Client: What surface of the target does the binder cover?

Consultant: A mostly helical face of a terpene synthase metal-binding domain-containing protein from rosids, with hydrophobic side chains flanked by acidic ones. All structures and binding changes here are computed predictions, not observations.

Client: The target sequence is: MPRLEARWFIDLYEKRQDMNHILVELAKLDYNMVQATHQEELRHMSSWWRSTRLGEKLNFARDRLMESFLWTVGVIFEPQYEYCRRMSTKVNTLVTIIDDVYEVYGTLDELELFTDAVDRWDINAMDQLPEHMKLCFLALYNSINEMAYDALKEHGLH

The starting design, a 65-residue minibinder, is: MRRMSRSERRRYRKLRRKVIRKILALAEELLSEYGPSNGANPDEVNEVLFPFRFILDYFEDRADR

This is the structural model for those sequences.
Amino acid sequence: MPRLEARWFIDLYEKRQDMNHILVELAKLDYNMVQATHQEELRHMSSWWRSTRLGEKLNFARDRLMESFLWTVGVIFEPQYEYCRRMSTKVNTLVTIIDDVYEVYGTLDELELFTDAVDRWDINAMDQLPEHMKLCFLALYNSINEMAYDALKEHGLH
Amino acid sequence: MRRMSRSERRRYRKLRRKVIRKILALAEELLSEYGPSNGANPDEVNEVLFPFRFILDYFEDRADR
């Protein structure tokens, strides 16, 4: 039953004004040492988020980074998992934004093109996409490739 | 918002599910390969990866609405 509380964090996520409450609850746990680590992680995530330009181009995406980060910290808070938190935050942010695009925006034809680009993992398929889908695909492509390079380094492949 | 036919709605849900599953599968696989290298045992890695599986179920459930 441990780690089945992700629904609880998603419910708090939907209540945006309660994000400080989540941080206060985490601070009251006997894991106070994680606070400094998480602040540095958030600085790195904010820099990444700005580089995607998604918050500039898409109104609904402005708050997705913070929500995803807090969600991830609530699930994986130990200091030794810093890399996993960074990558999980990036993926969760991008999945949430992409899901919003599928739910609210785009014609069926455009969504088929985006789905095909992701399924084939082909950066050259980007040219046919609307601008916001190009940004989503590029951010996704760069983030996953970063993880793949890191995995190759861990296994001694170059 | 435009009304979608029943077949168009099924196509939307299929596309949405496919892309989200692809993204989460890639991330989960890479994180599981990377995570153990830093001293985490496999049970800890599996618990860390549980949120990705939960997210997949969450978004699939939303697609059925």
């Amino acid at each position: 039953m441990p780690r089945l509380e992700a629904r609880w964090f998603i419910d708090l996520y939907e209540k945006r004004q309660d994000m400080n409450h989540i941080l206060v609850e985490l601070a009251k746990l006997d894991y106070n040492m994680v606070q400094a680590t998480h602040q540095e992680e958030l600085r790195h995530m904010s820099s990444w988020w700005r580089s995607t330009r998604l918050g500039e181009k898409l109104n609904f995406a402005r708050d997705r980074l913070m929500e995803s980060f807090l969600w991830t910290v609530g699930v994986i808070f130990e200091p030794q998992y810093e890399y996993c938190r960074r990558m999980s935050t990036k993926v969760n942010t991008l999945v949430t934004i992409i899901d919003d695009v599928y739910e609210v925006y785009g014609t069926l034809d455009e969504l088929e093109l985006f789905t095909d680009a992701v399924d084939r993992w082909d950066i050259n398929a980007m040219d046919q996409l609307p601008e916001h889908m190009k940004l989503c695909f590029l951010a996704l492509y760069n983030s996953i490739n970063e993880m793949a390079y890191d995995a190759l380094k861990e296994h001694g492949l170059h | 918002m435009r009304r979608m036919s029943r077949s168009e709605r099924r196509r939307y849900r299929k596309l949405r599910r496919k892309v989200i599953r692809k993204i989460l599968a890639l991330a989960e696989e890479l994180l599981s390969e990377y995570g153990p290298s830093n001293g985490a045992n496999p049970d800890e890695v599996n618990e860390v990866l549980f949120p990705f599986r939960f997210i997949l179920d969450y978004f699939e459930d939303r697609a059925d609405r």

The first variant is F54Y, in binder helix 2, where F54 just grazes target W71. How would you characterise the predicted outcome?

Consultant: Essentially unchanged binding. Tyrosine rests more fully against W71, but that seems to add little, and the starting design remains the current lead.

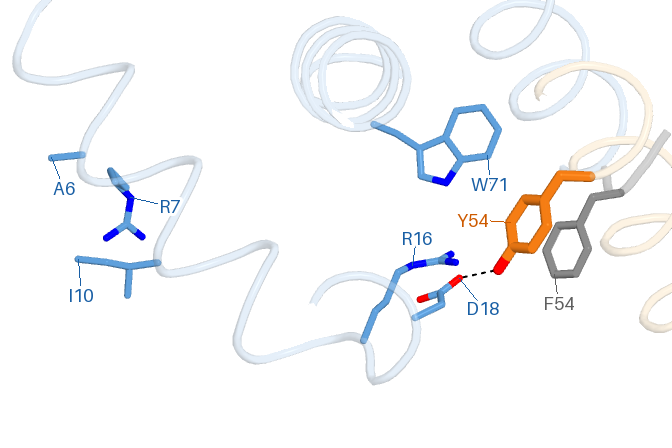
F54Y near target W71, with the old side chain gray, the new one orange and target residues blue. These views use one predicted model apiece and draw its polar contacts as dashes; the text goes by what most predictions agree on, which may be fewer bonds.

Client: In helix 1, L15 lies against target L111, E112 and T115. Should I expect L15M to boost binding?

Consultant: No, expect no real change. Methionine, another flexible hydrophobic residue, touches the same partners, so the swap is not kept.

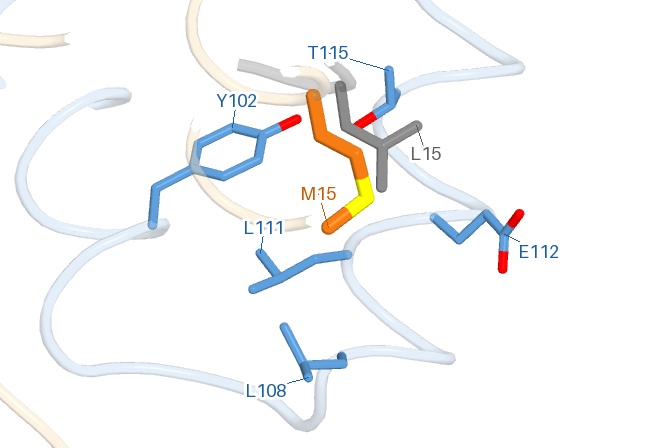
L15M with target L111, E112 and T115.

Client: And with L15Y replacing that same leucine, is the binder predicted to attach better?

Consultant: No, about as before. The ring keeps target E112 and T115 and trades L111 for Y102, apparently an even exchange. Leucine stays.

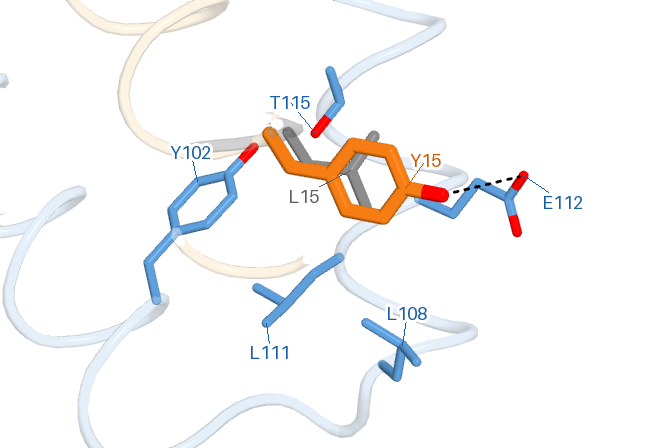
L15Y with target Y102, L111, E112 and T115.

Client: In helix 1, R16 forms a salt bridge with target D99 and leans on Y102, while A27 brushes V91 and I144. Should R16Q with A27E go into affinity maturation?

Consultant: No; the pair is predicted to undermine binding severely, leaving no reliable pose. Glutamine cannot form the salt bridge, and glutamate brings a charge into hydrophobic surroundings. Either or both could be responsible.

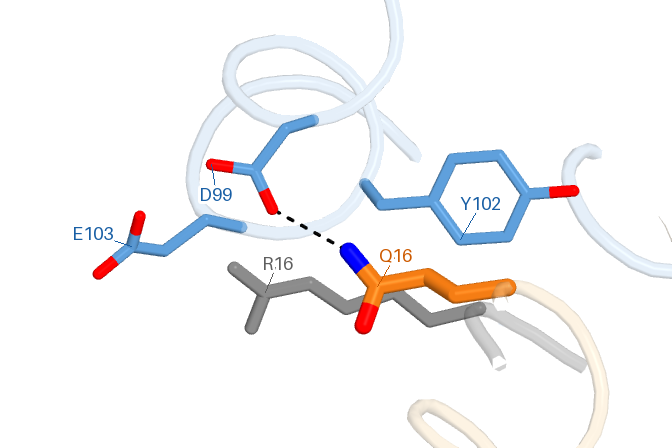
R16Q with target D99, Y102 and E103.

Client: Take A27D, at that alanine beside target V91 and I144, together with R62Q. In helix 2, R62 pairs with target D99 and E103. What is the predicted outcome?

Consultant: Greatly impaired binding, again without a trustworthy placement. Both rejected pairs put an acid at binder position 27, so burying a charge is a plausible shared cause. But both also remove an arginine from D99, and the explanations cannot be separated.

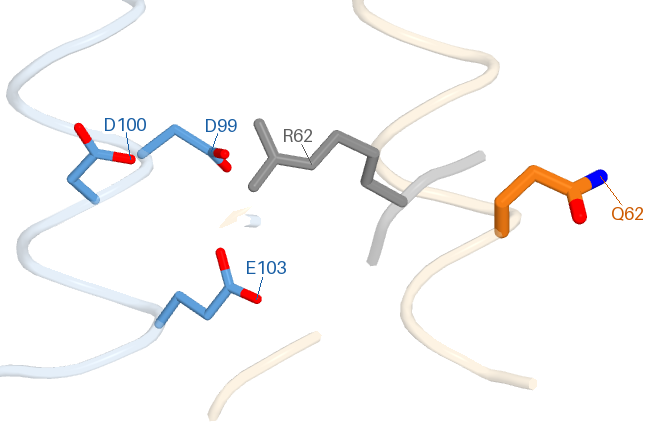
R62Q with target D99, D100 and E103.

Client: F59 in helix 2 rests on target V95 and D99. Should I expect a boost from F59K?

Consultant: No, expect much the same binding. Lysine forms a salt bridge with D99, perhaps offsetting the lost contact with V95. The pose shifts, and binder Y34 moves from target Y83 to L152. The starting design is still the current lead.

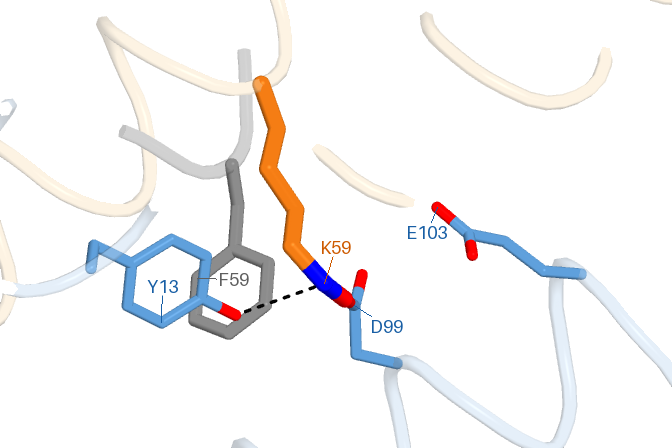
F59K with target D99 and E103, the old binder laid onto the new pose.

Client: P51 in helix 2 has no lasting contact with the target. After P51Q, does the modelled binder attach better?

Consultant: Yes, it is predicted to attach better, and this variant becomes the current lead. Glutamine only skims target W71 and S88, which hardly explains the gain. Proline lacks the backbone NH that a helix normally uses for hydrogen bonding, so replacing it may let helix 2 settle differently. The pose does shift: binder V19 and I23 reach target I98, while binder K18 loses its salt bridge to target D119.

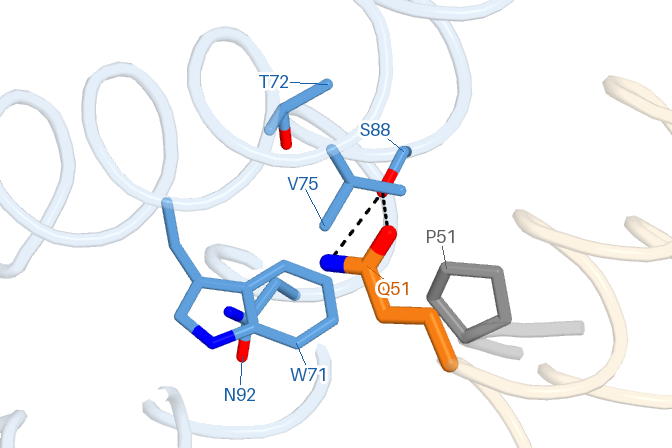
P51Q with target W71, S88 and N92.

Client: In helix 1, Y34 now touches target A151 and L152, and S37 has a backbone hydrogen bond to H155. Should Y34M with S37A go into the maturation round?

Consultant: Optional; predicted binding seems unaffected. Methionine keeps A151 but loses L152. Alanine retains the hydrogen bond, which needs no particular side chain, and also sits against H155. These changes may cancel out, and neither swap is kept.

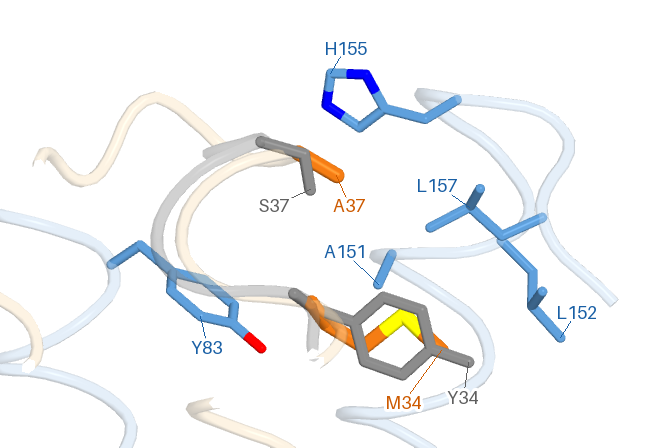
Y34M and S37A with target A151, L152 and H155.

Client: In the current lead, L15 touches target Y102, L111, E112 and T115. How would you characterise L15R?

Consultant: Predicted binding is about level. Arginine loses L111 but forms a salt bridge with E112, which may compensate. Leucine stays.

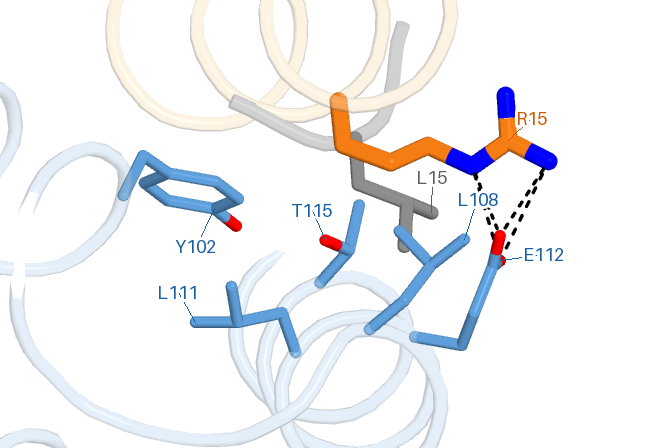
L15R with target Y102, L111, E112 and T115.

Client: In helix 2, E47 grazes target V75, and F59 lies on V95, T96 and D99. Should I expect E47D with F59S to boost binding?

Consultant: No, expect little change, so the current lead stands. Neither shorter side chain keeps a steady hold on the target. Together with F59K, this suggests that the ring at binder position 59 is dispensable despite its contacts.

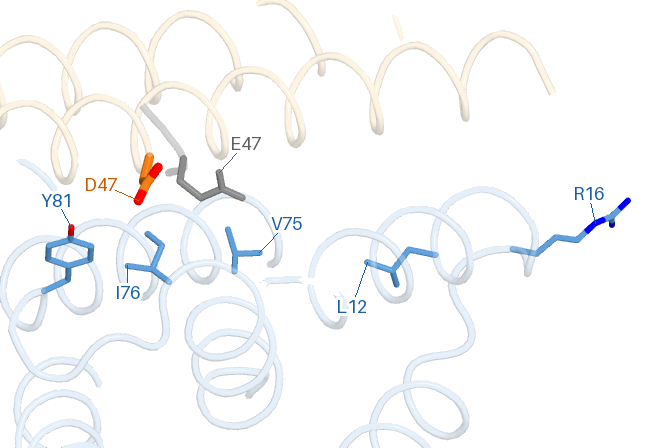
E47D near target V75, I76 and Y81.

Client: Y12 in helix 1 touches target L108 and L111 and hydrogen-bonds to the L108 backbone. With Y12R, is the binder predicted to attach better?

Consultant: Yes, better, making this variant the current lead. Arginine keeps L111 and hydrogen-bonds to the backbone of target Y102 and G106, where a helix gives way to a loop. Helix ends expose carbonyl oxygens that suit arginine's positive, hydrogen-donating tip, a likely reason for the gain. Farther away, binder F54 gains target L12, and binder Y58 gains target W8 and D11, which may also contribute.

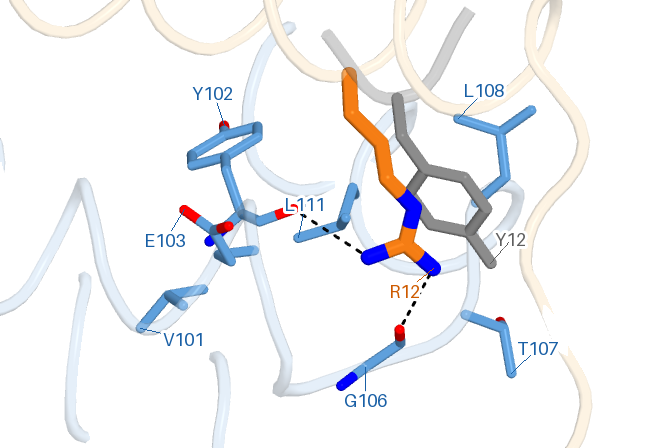
Y12R with target Y102, G106, L108 and L111.

Client: With R12 in place, L15 still touches target Y102, L111, E112 and T115. Should L15R go into maturation on this background?

Consultant: No; here it is predicted to weaken binding, so leucine stays. Arginine keeps only Y102 and T115, without the earlier salt bridge to E112 to offset losing L111. Binder Y58 also lets go of target D11. Crowding of positive charge beside binder R11 and R12 may be the cause. A swap that is neutral in one design can be costly in another.

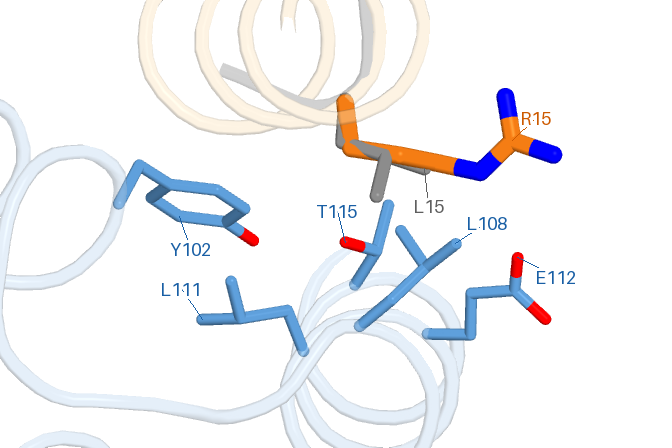
L15R with target Y102, E112 and T115.

Client: I20 in helix 1 sits on target V95 and I98. What is the predicted outcome of I20Y?

Consultant: Roughly unchanged binding. Tyrosine keeps V95 and hydrogen-bonds to D99, but leaves I98. The pose shifts, and binder L30 loses target M147 and A148. The new bond may merely balance the lost packing, and the swap is set aside.

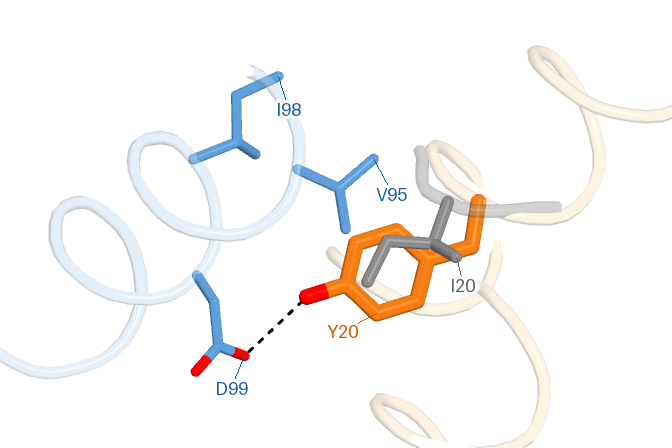
I20Y with target V95, I98 and D99.

Client: In helix 2, E47 now touches target C84 and pairs with target R16, but lies near the like charge of target D18. F52 rests on target V91. Should I expect E47F with F52W to boost binding?

Consultant: Yes, a boost is predicted, and this variant becomes the current lead. Phenylalanine gives up the salt bridge, escapes the repulsion and settles on target V75 and I76. The larger tryptophan spans M87 as well as V91. Both plausibly cover more hydrophobic surface, but neither swap appears alone, so the credit belongs to the pair.

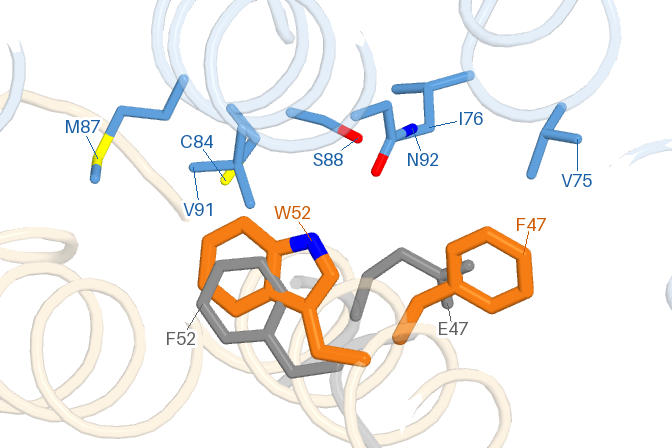
E47F and F52W with target V75, I76, M87 and V91.

Client: A40, in the loop between the binder's helices, lightly touches target Y83 and C84. Does A40M make the model attach better?

Consultant: No, it is predicted to attach about as before. Methionine makes fuller contact with both, but a flexible side chain on a loop may gain little by being pinned down. Alanine stays.

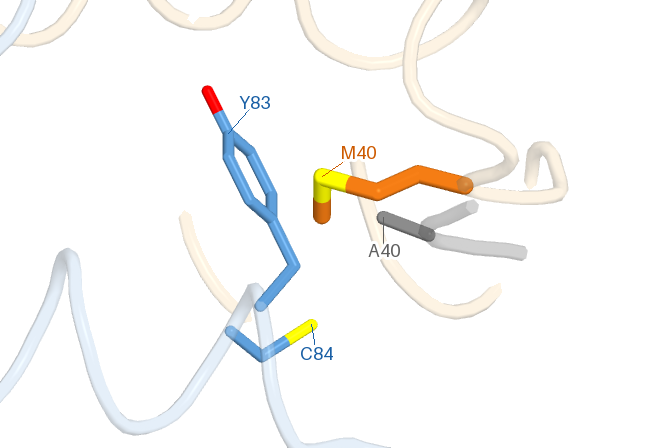
A40M with target Y83 and C84.

Client: L30 in helix 1 lies against target M147 and A148. Should L30H go into the maturation round?

Consultant: Optional; predicted binding seems unaffected, and the current lead stands. Histidine keeps both partners, suggesting room for a more polar ring. Nearby contacts reshuffle, with binder Y34 leaving target A151 and L152 for A148.

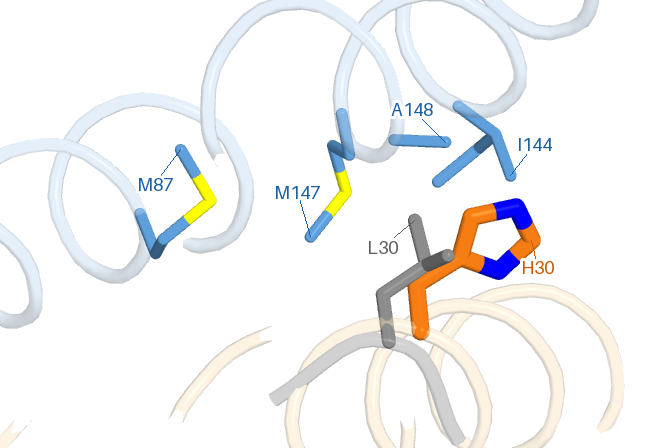
L30H with target M147 and A148.

Client: Which design is best overall?

Consultant: The one carrying Y12R, E47F, P51Q and F52W. It is predicted to bind far better than the start, with a confidently modelled interface in which binder Q51 now hydrogen-bonds to target S88. Its sequence is: MRRMSRSERRRRRKLRRKVIRKILALAEELLSEYGPSNGANPDEVNFVLFQWRFILDYFEDRADR

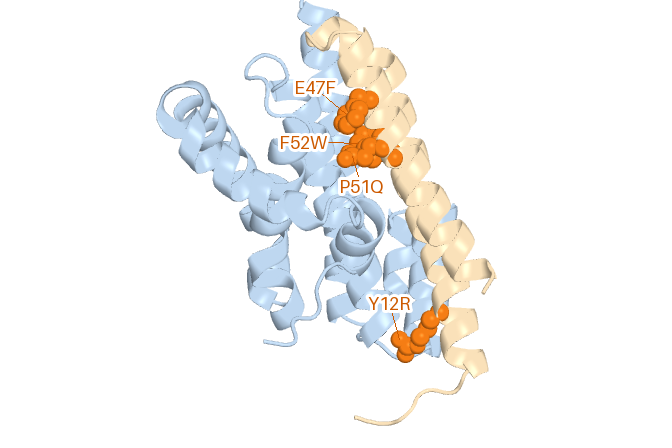
The whole final complex, with the target pale blue, the binder pale orange and side chains that differ from the start as orange spheres.

Client: So what does this target want from a binder?

Consultant: The predictions favor a hydrophobic strip with positive residues alongside. On binder helix 1, L15, V19, I20, I23, L26 and L30 cover target residues including V95, I98, L111, W121, I144 and M147. Arginine at binder position 12 suits the backbone of target Y102 and G106, while binder R11 and R16 pair with target E112 and D99.

On helix 2, they favor glutamine over proline at 51 and, taken together, large aromatics at 47 and 52, facing target V75, I76, M87 and V91. Binder positions 20, 30, 34, 40, 54 and 59 tolerate the alternatives discussed without a clear gain, so extra contact alone is not enough.

They argue against arginine at binder position 15 once R12 is present, and most strongly against combining an acid at 27 with the loss of R16 or R62. The cautious choice is to keep 27 small and nonpolar and retain the arginines near target D99.